# Substitutions in a nanobody against a class II aldolase/adducin family protein

The target is a class II aldolase/adducin family protein from Bacillota.

Target sequence: MSWTKEEEVKLRQVVKDSGVKLLKENLVQGTWGNMAQRLDSEYMLVTPTGLDYEALSPEDMPVVSIADPSVWRDGKKPTSERKIHAYLMLNRSEINATIHSHPYYGSIFASARKELPEEAMTEEEKKLLGGSIRVGAYGLPGTKKLKEGTVKAMEGRNACFMANHGVFCAGKDMEEAFEIIRCLERVCKRYIEQLTVKATGAKEYSDGLLFDYFIKKCGR

Starting nanobody, numbered sequentially along its chain: QVQLVESGGGLVQAGGSLRLSCAASGYIPIIFAMGWYRQAPGKERELVAGIRPGIGSTYYADSVKGRFTISRDNAKNTVYLQMNSLKPEDTAVYYCAAALFFDLDKFYWGQGTQVTVSS

All structures and effects described here come from computational predictions of the binding interface, not from measurements.

## Variant 1: Y27→T/F32→R

The starting nanobody is the first template. In its CDR1, Y27 hydrogen-bonds to target N164, and F32 rests against target I108, I192 and L210. Were the binder to take on Y27→T/F32→R, the predicted result would be a loss of binding.

No reliable pose emerges. A charge among aliphatic side chains is a plausible cause, although the shorter residue at 27 may contribute.

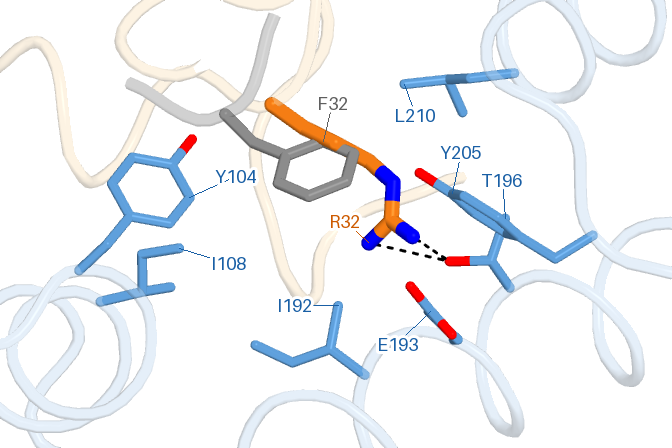
F32→R is shown with the old side chain gray, the new one orange, and target residues, including I108, I192 and L210, blue. Only one of the repeated predictions is pictured each time, with dashes for its possible hydrogen bonds; the text counts only contacts that most of the models share.

## Variant 2: F102→H

F102, in CDR3, lies against target I108, F109, A112 and K114. For F102→H, the model indicates impaired binding.

The variant cannot be placed with confidence. Histidine keeps a flat ring but is more polar, which suggests that this patch values hydrophobicity over ring shape alone.

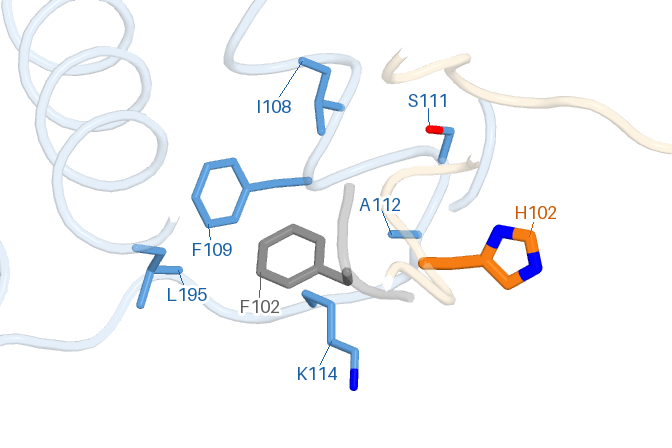
F102→H is overlaid on the template's pose, near target I108, F109, A112 and K114.

## Variant 3: P29→S/F102→D

P29, in CDR1, grazes target S111, while F102 covers the patch around target F109. Together, P29→S/F102→D push predicted binding sharply downward.

The new contacts are uncertain. Aspartate would be costlier to bury than histidine, and losing proline may also loosen CDR1.

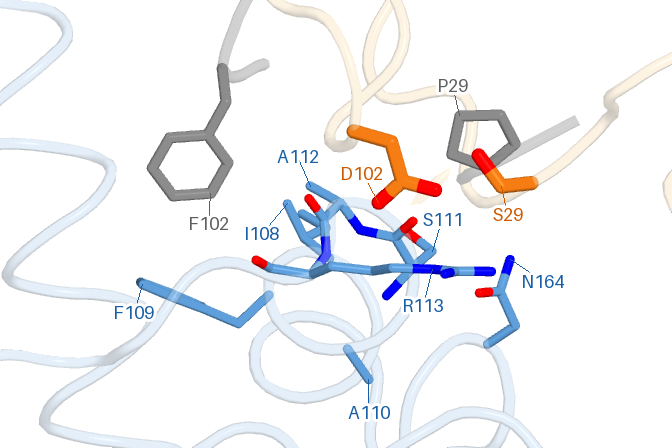
P29→S/F102→D is overlaid on the template's pose, near target I108, F109, S111 and N164.

## Variant 4: Y27→W/A33→S

In CDR1, Y27 hydrogen-bonds to target N164 and A33 touches target F214. Applied to the template, Y27→W/A33→S is predicted to disfavor binding strongly.

There is no dependable structure to inspect. Tryptophan lacks the tyrosine hydroxyl, and serine brings a polar group toward a nonpolar ring, so either could be responsible.

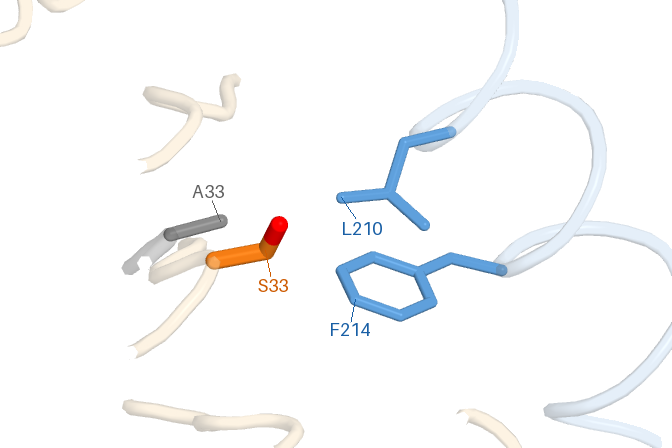
A33→S is shown beside target L210 and F214.

## Variant 5: I55→R/L104→N

I55, in CDR2, leans on target Y104, and the binder's L104, in CDR3, meets target Y213 and F214. Adopting I55→R/L104→N would be expected to weaken binding.

The pose is unresolved. Both substitutions replace a hydrocarbon side chain with a polar one, probably sacrificing packing against the target's rings.

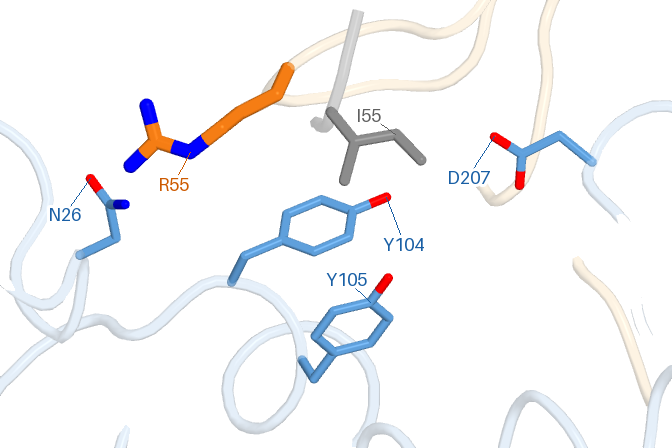
I55→R is overlaid on the template's pose, near target Y104, Y105 and D207.

## Variant 6: K106→T

K106, in CDR3, has no persistent contact with the target. The model output for K106→T is improved binding, and this variant becomes the template.

T106 only brushes target A112 and K114, but other contacts rearrange. Binder Y27 now bonds to target N164 through its backbone, P29 meets that same asparagine, and I30 trades packing on target S111 for Y104. Binder F102 leaves target I108. Removing a positive charge near target K114 may relieve repulsion and let the loops settle differently.

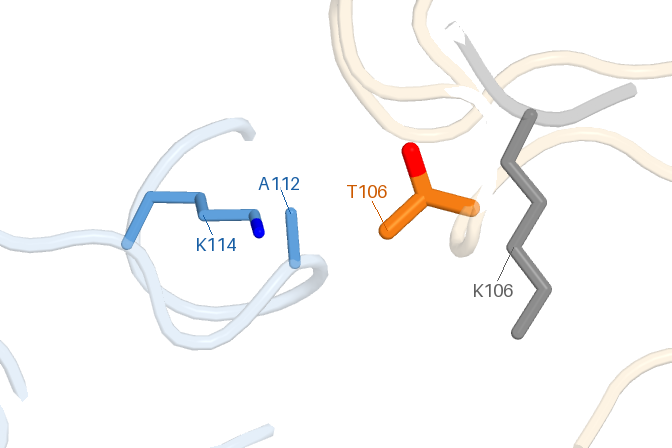
K106→T is shown near target A112 and K114, with the old binder overlaid on the new pose.

## Variant 7: A33→L/G54→N

A33 touches target F214, and G54, in CDR2, scarcely reaches target Y104. A33→L/G54→N moves predicted binding upward, and both substitutions enter the template.

L33 spans target F211 and F214, while N54 rests against target Y104. Either larger side chain could be filling empty space; this variant alone cannot separate them.

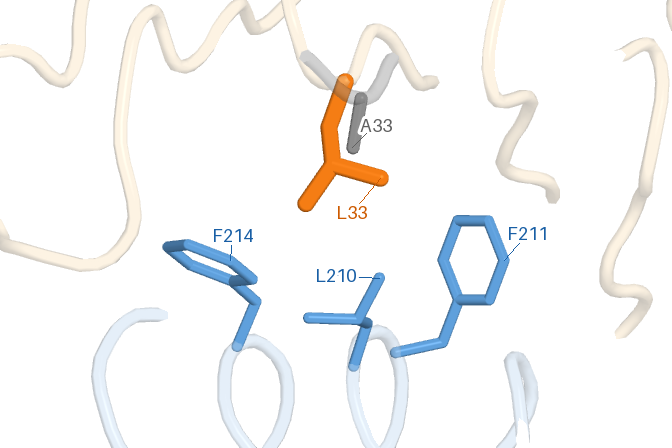
A33→L is shown with target L210, F211 and F214.

## Variant 8: I55→V/L100→G

I55 contacts target Y104, and L100, in CDR3, contacts target A112. On this template, I55→V/L100→G strongly disfavors modelled binding.

V55 only skims target Y105 and D207, and G100 has no lasting contact. CDR1 loses contacts with target N164 and H165, while binder F102 returns to its starting patch. Reduced packing and a more flexible CDR3 may both contribute.

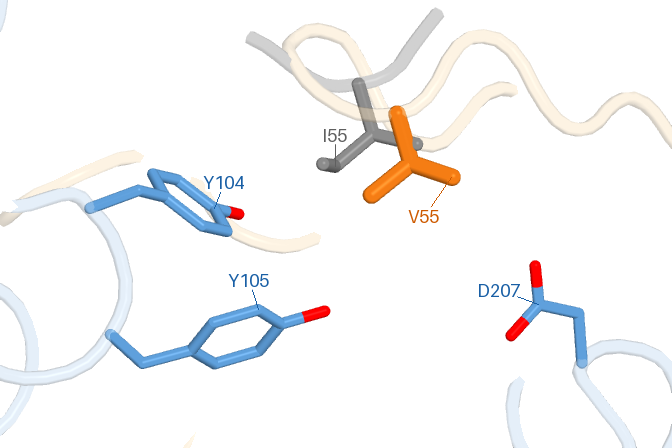
I55→V is shown with target Y104, Y105 and D207.

## Variant 9: P29→F

P29 now nestles against target N164 and H165. Were it replaced by phenylalanine, the predicted result would be a large loss of binding.

F29 finds no stable partner, and the pose shifts. The backbone hydrogen bonds from binder Y27 and I30 to target N164 and S111 disappear. Compact, rigid proline probably holds CDR1 in a shape that a bulky ring cannot support.

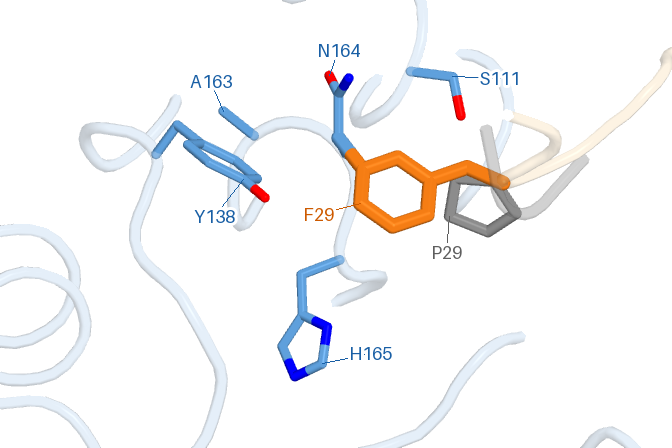
P29→F is shown near target S111, Y138, N164 and H165.

## Variant 10: I55→P/D103→Q

I55 lies against target Y104, and D103, in CDR3, forms a salt bridge with target K114. For I55→P/D103→Q, the model reports severely impaired binding.

Neither new residue keeps a steady contact, and CDR1 rearranges away from target N164 and H165. Glutamine lacks the charge for a salt bridge and proline may distort CDR2, but their shares of the loss are unknown.

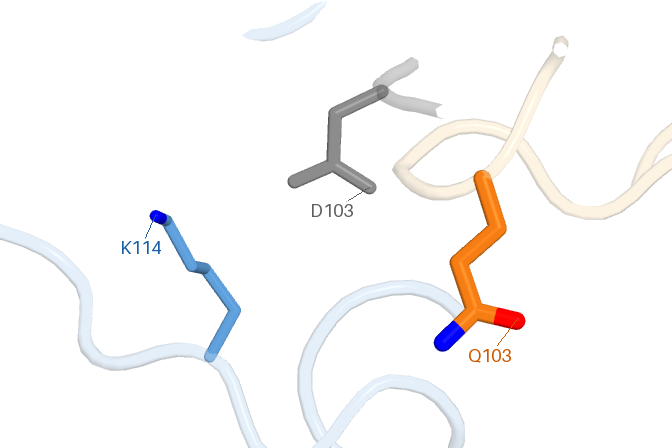
D103→Q is shown beside target K114.

## Variant 11: N54→G

N54 rests against target Y104, and N54→G restores the starting residue. The reversion leaves predicted binding essentially where it was, and the template keeps N54.

G54 makes only glancing contact with that tyrosine. Since the asparagine appears dispensable, the gain in variant 7 most likely comes from A33→L.

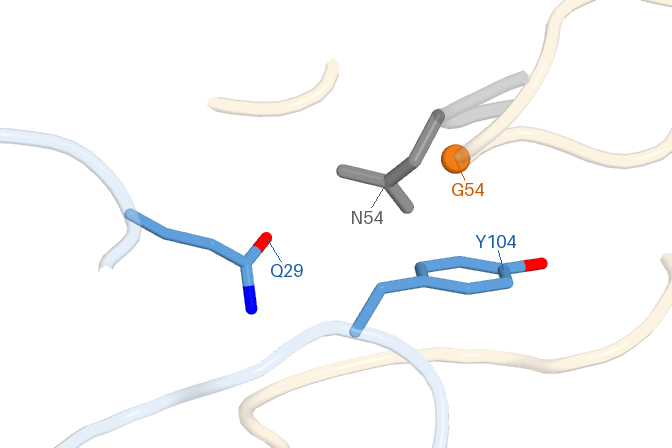
N54→G is shown with target Q29 and Y104.

## Variant 12: R52→V/N54→D

R52, in CDR2, hydrogen-bonds to target Y104, Y105 and Y205, pairs with target D207 and lies along target L210. N54 touches target Y104. Applied together, R52→V/N54→D heavily disfavor computed binding.

No trustworthy pose results. Valine cannot reproduce arginine's polar network, which is the likeliest cause, though a new negative charge at 54 may add to it.

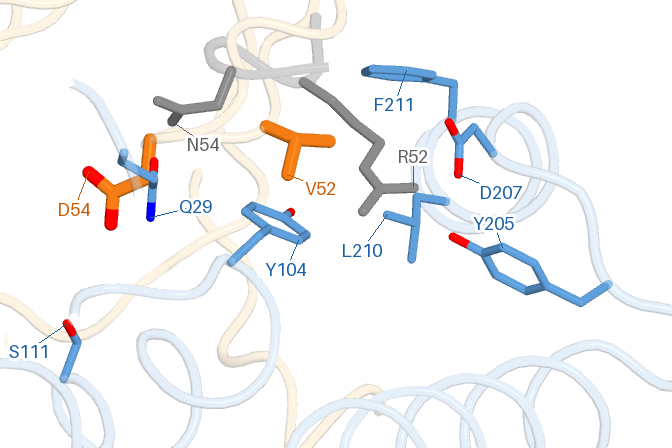
R52→V/N54→D is shown near target Y104, Y205, D207 and L210.

## Variant 13: T58→D/D105→Y

T58, in CDR2, lightly touches target F211, and D105, in CDR3, forms a salt bridge with target K114. Taking on T58→D/D105→Y would bring little change in predicted binding, so the template stays as it is.

D58 remains at the fringe of target F211, and the binder's new Y105 has no steady partner. The lost bridge seems expendable, perhaps because binder D103 can pair with the same lysine.

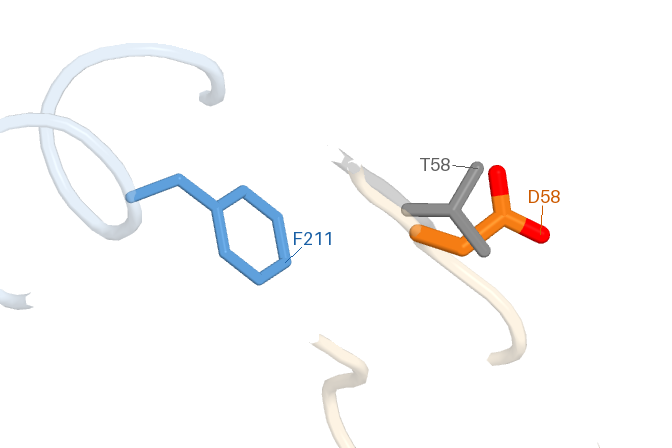
T58→D is shown beside target F211.

## Variant 14: R52→T/F101→L

R52 holds the polar network around target D207. In this template F101, in CDR3, sits among target I108, F109, A112, K114 and I192, largely the patch first occupied by binder F102. The model output for R52→T/F101→L is greatly impaired binding.

The complex is too uncertain to read. Threonine cannot form the salt bridge and leucine offers less surface than phenylalanine, so both anchors may suffer.

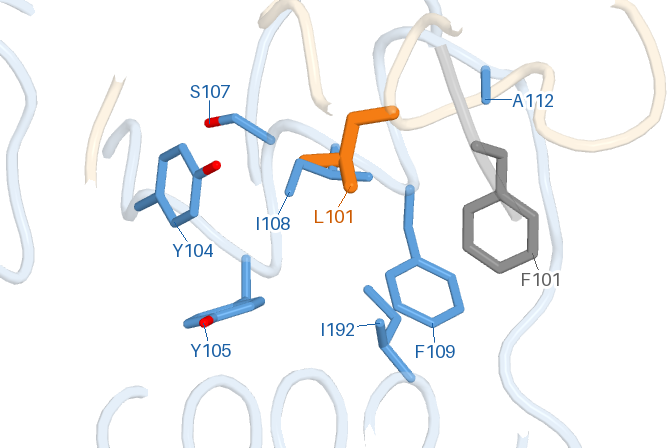
F101→L is overlaid on the template's pose, near target I108, F109, A112 and I192.

## Variant 15: Y59→F/F101→V

Y59, in CDR2, covers target F211 and I215, while F101 fills the patch around target F109. Y59→F/F101→V drives predicted binding steeply downward.

F59 retains only target F211, and V101 only target I108. Binder F102 moves into the vacated patch, and CDR1 loses contacts with target N164 and H165. Valine is probably too small for the site, although the missing hydroxyl at 59 may also matter.

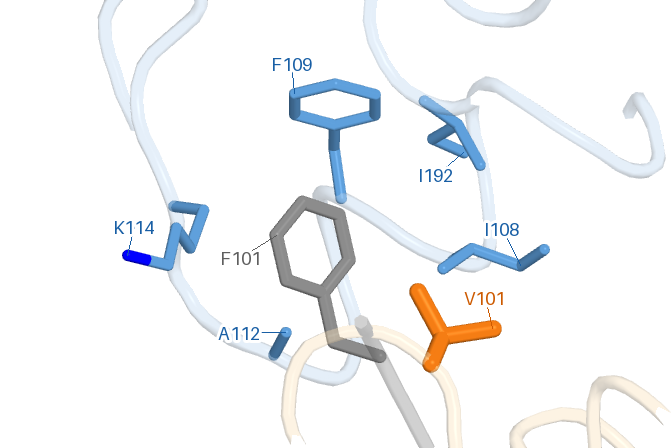
F101→V is shown with target I108, F109, A112, K114 and I192.

## Variant 16: I55→E

I55 lies against the ring of target Y104. Introduced alone, I55→E is predicted to disfavor binding strongly.

E55 gains a hydrogen bond to target Y105, but contacts elsewhere are lost, including binder F102's backbone bond to target Y213. The new bond probably cannot repay the lost packing and the cost of placing a carboxylate near target D207.

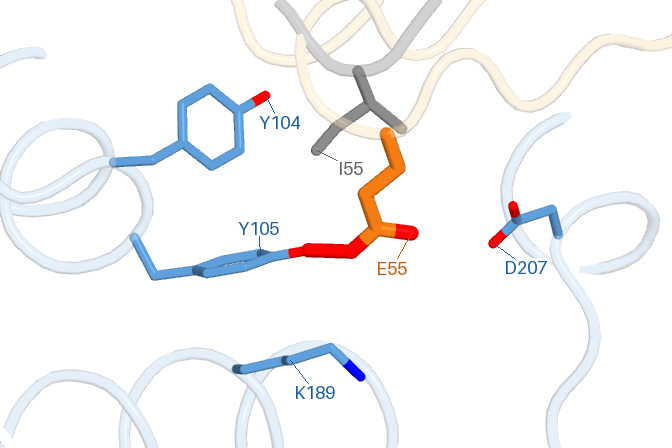
I55→E is shown with target Y104, Y105, K189 and D207.

## Variant 17: G50→M/F102→L

G50, in CDR2, hardly reaches target F211. F102 now lies against target L195, T196, A199, L210 and Y213, with a backbone hydrogen bond to the last. Were the binder to adopt G50→M/F102→L, the predicted result would be improved binding, so this variant becomes the template.

M50 reaches target F211 and F214. L102 contacts target L195, Y213 and F214 and keeps the backbone bond. Methionine plausibly fills a gap while leucine preserves hydrophobic character, but neither is tested alone.

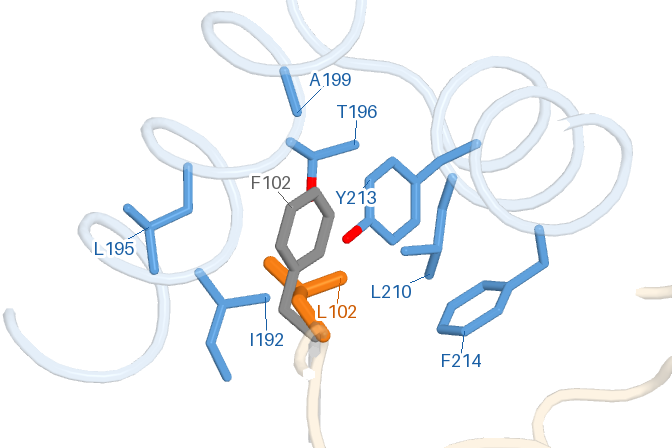
F102→L is shown near target L195, L210, Y213 and F214.

## Variant 18: I30→T/T106→Y

I30, in CDR1, contacts target Q29, Y104, S107 and I108, and its backbone bonds to target S111. T106 skims target A112 and K114. For I30→T/T106→Y, the model indicates impaired binding.

T30 keeps the same neighbors and hydrogen-bonds to target Q29. Y106 presses against target A112 and K114, while binder D103 loses its packing on that lysine and D105 its salt bridge. Tyrosine may crowd the aspartates, and threonine may suit a partly nonpolar site less well than isoleucine.

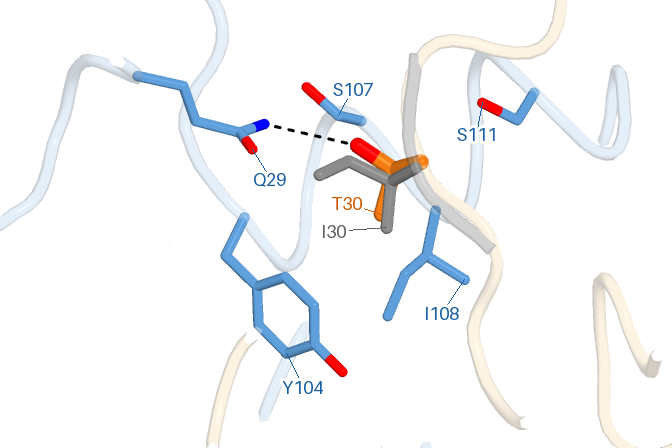
I30→T is shown with target Q29, Y104, S107, I108 and S111.

## The final design

Variant 17 is the best design overall, carrying A33→L/G50→M/G54→N/F102→L/K106→T. It is predicted to bind far better than the starting nanobody, with a confidently modelled interface.

Final sequence: QVQLVESGGGLVQAGGSLRLSCAASGYIPIIFLMGWYRQAPGKERELVAMIRPNIGSTYYADSVKGRFTISRDNAKNTVYLQMNSLKPEDTAVYYCAAALFLDLDTFYWGQGTQVTVSS

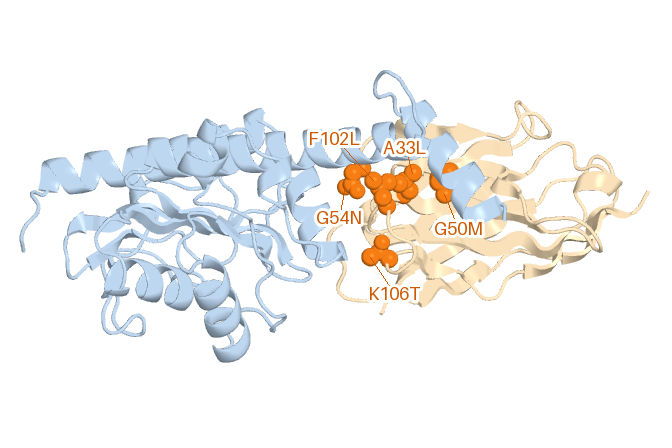
The final complex is shown with the target pale blue, the binder pale orange, and side chains that differ from the start as orange spheres.

## What this target wants from a binder

The predictions favor hydrophobic coverage of the target's helices. Binder L33, M50, Y59 and F107 cover the stretch from target F211 to C218, where there is room for larger nonpolar residues at 33 and, less certainly, 50. Binder I30, F32 and F101 gather around target I108, with phenylalanine apparently preferred to smaller residues at 101. Position 102 accepts leucine or phenylalanine, and isoleucine at 55 suits target Y104 better than any replacement tried.

The favored polar contacts are those of binder R52 with target D207 and nearby tyrosines, and of binder D103 with target K114. A small neutral residue at 106 suits the vicinity of that lysine, and proline at 29 appears to support CDR1's backbone hydrogen bonds. Positions 54, 58 and 105 tolerate at least some change.

The predictions argue against polar or charged residues at the hydrophobic contacts, bulk at 29, lysine at 106, and smaller side chains at 52, 100 or 101, although the evidence for these last positions comes from paired substitutions. An added hydrogen bond does not by itself improve predicted binding when established contacts are lost with it.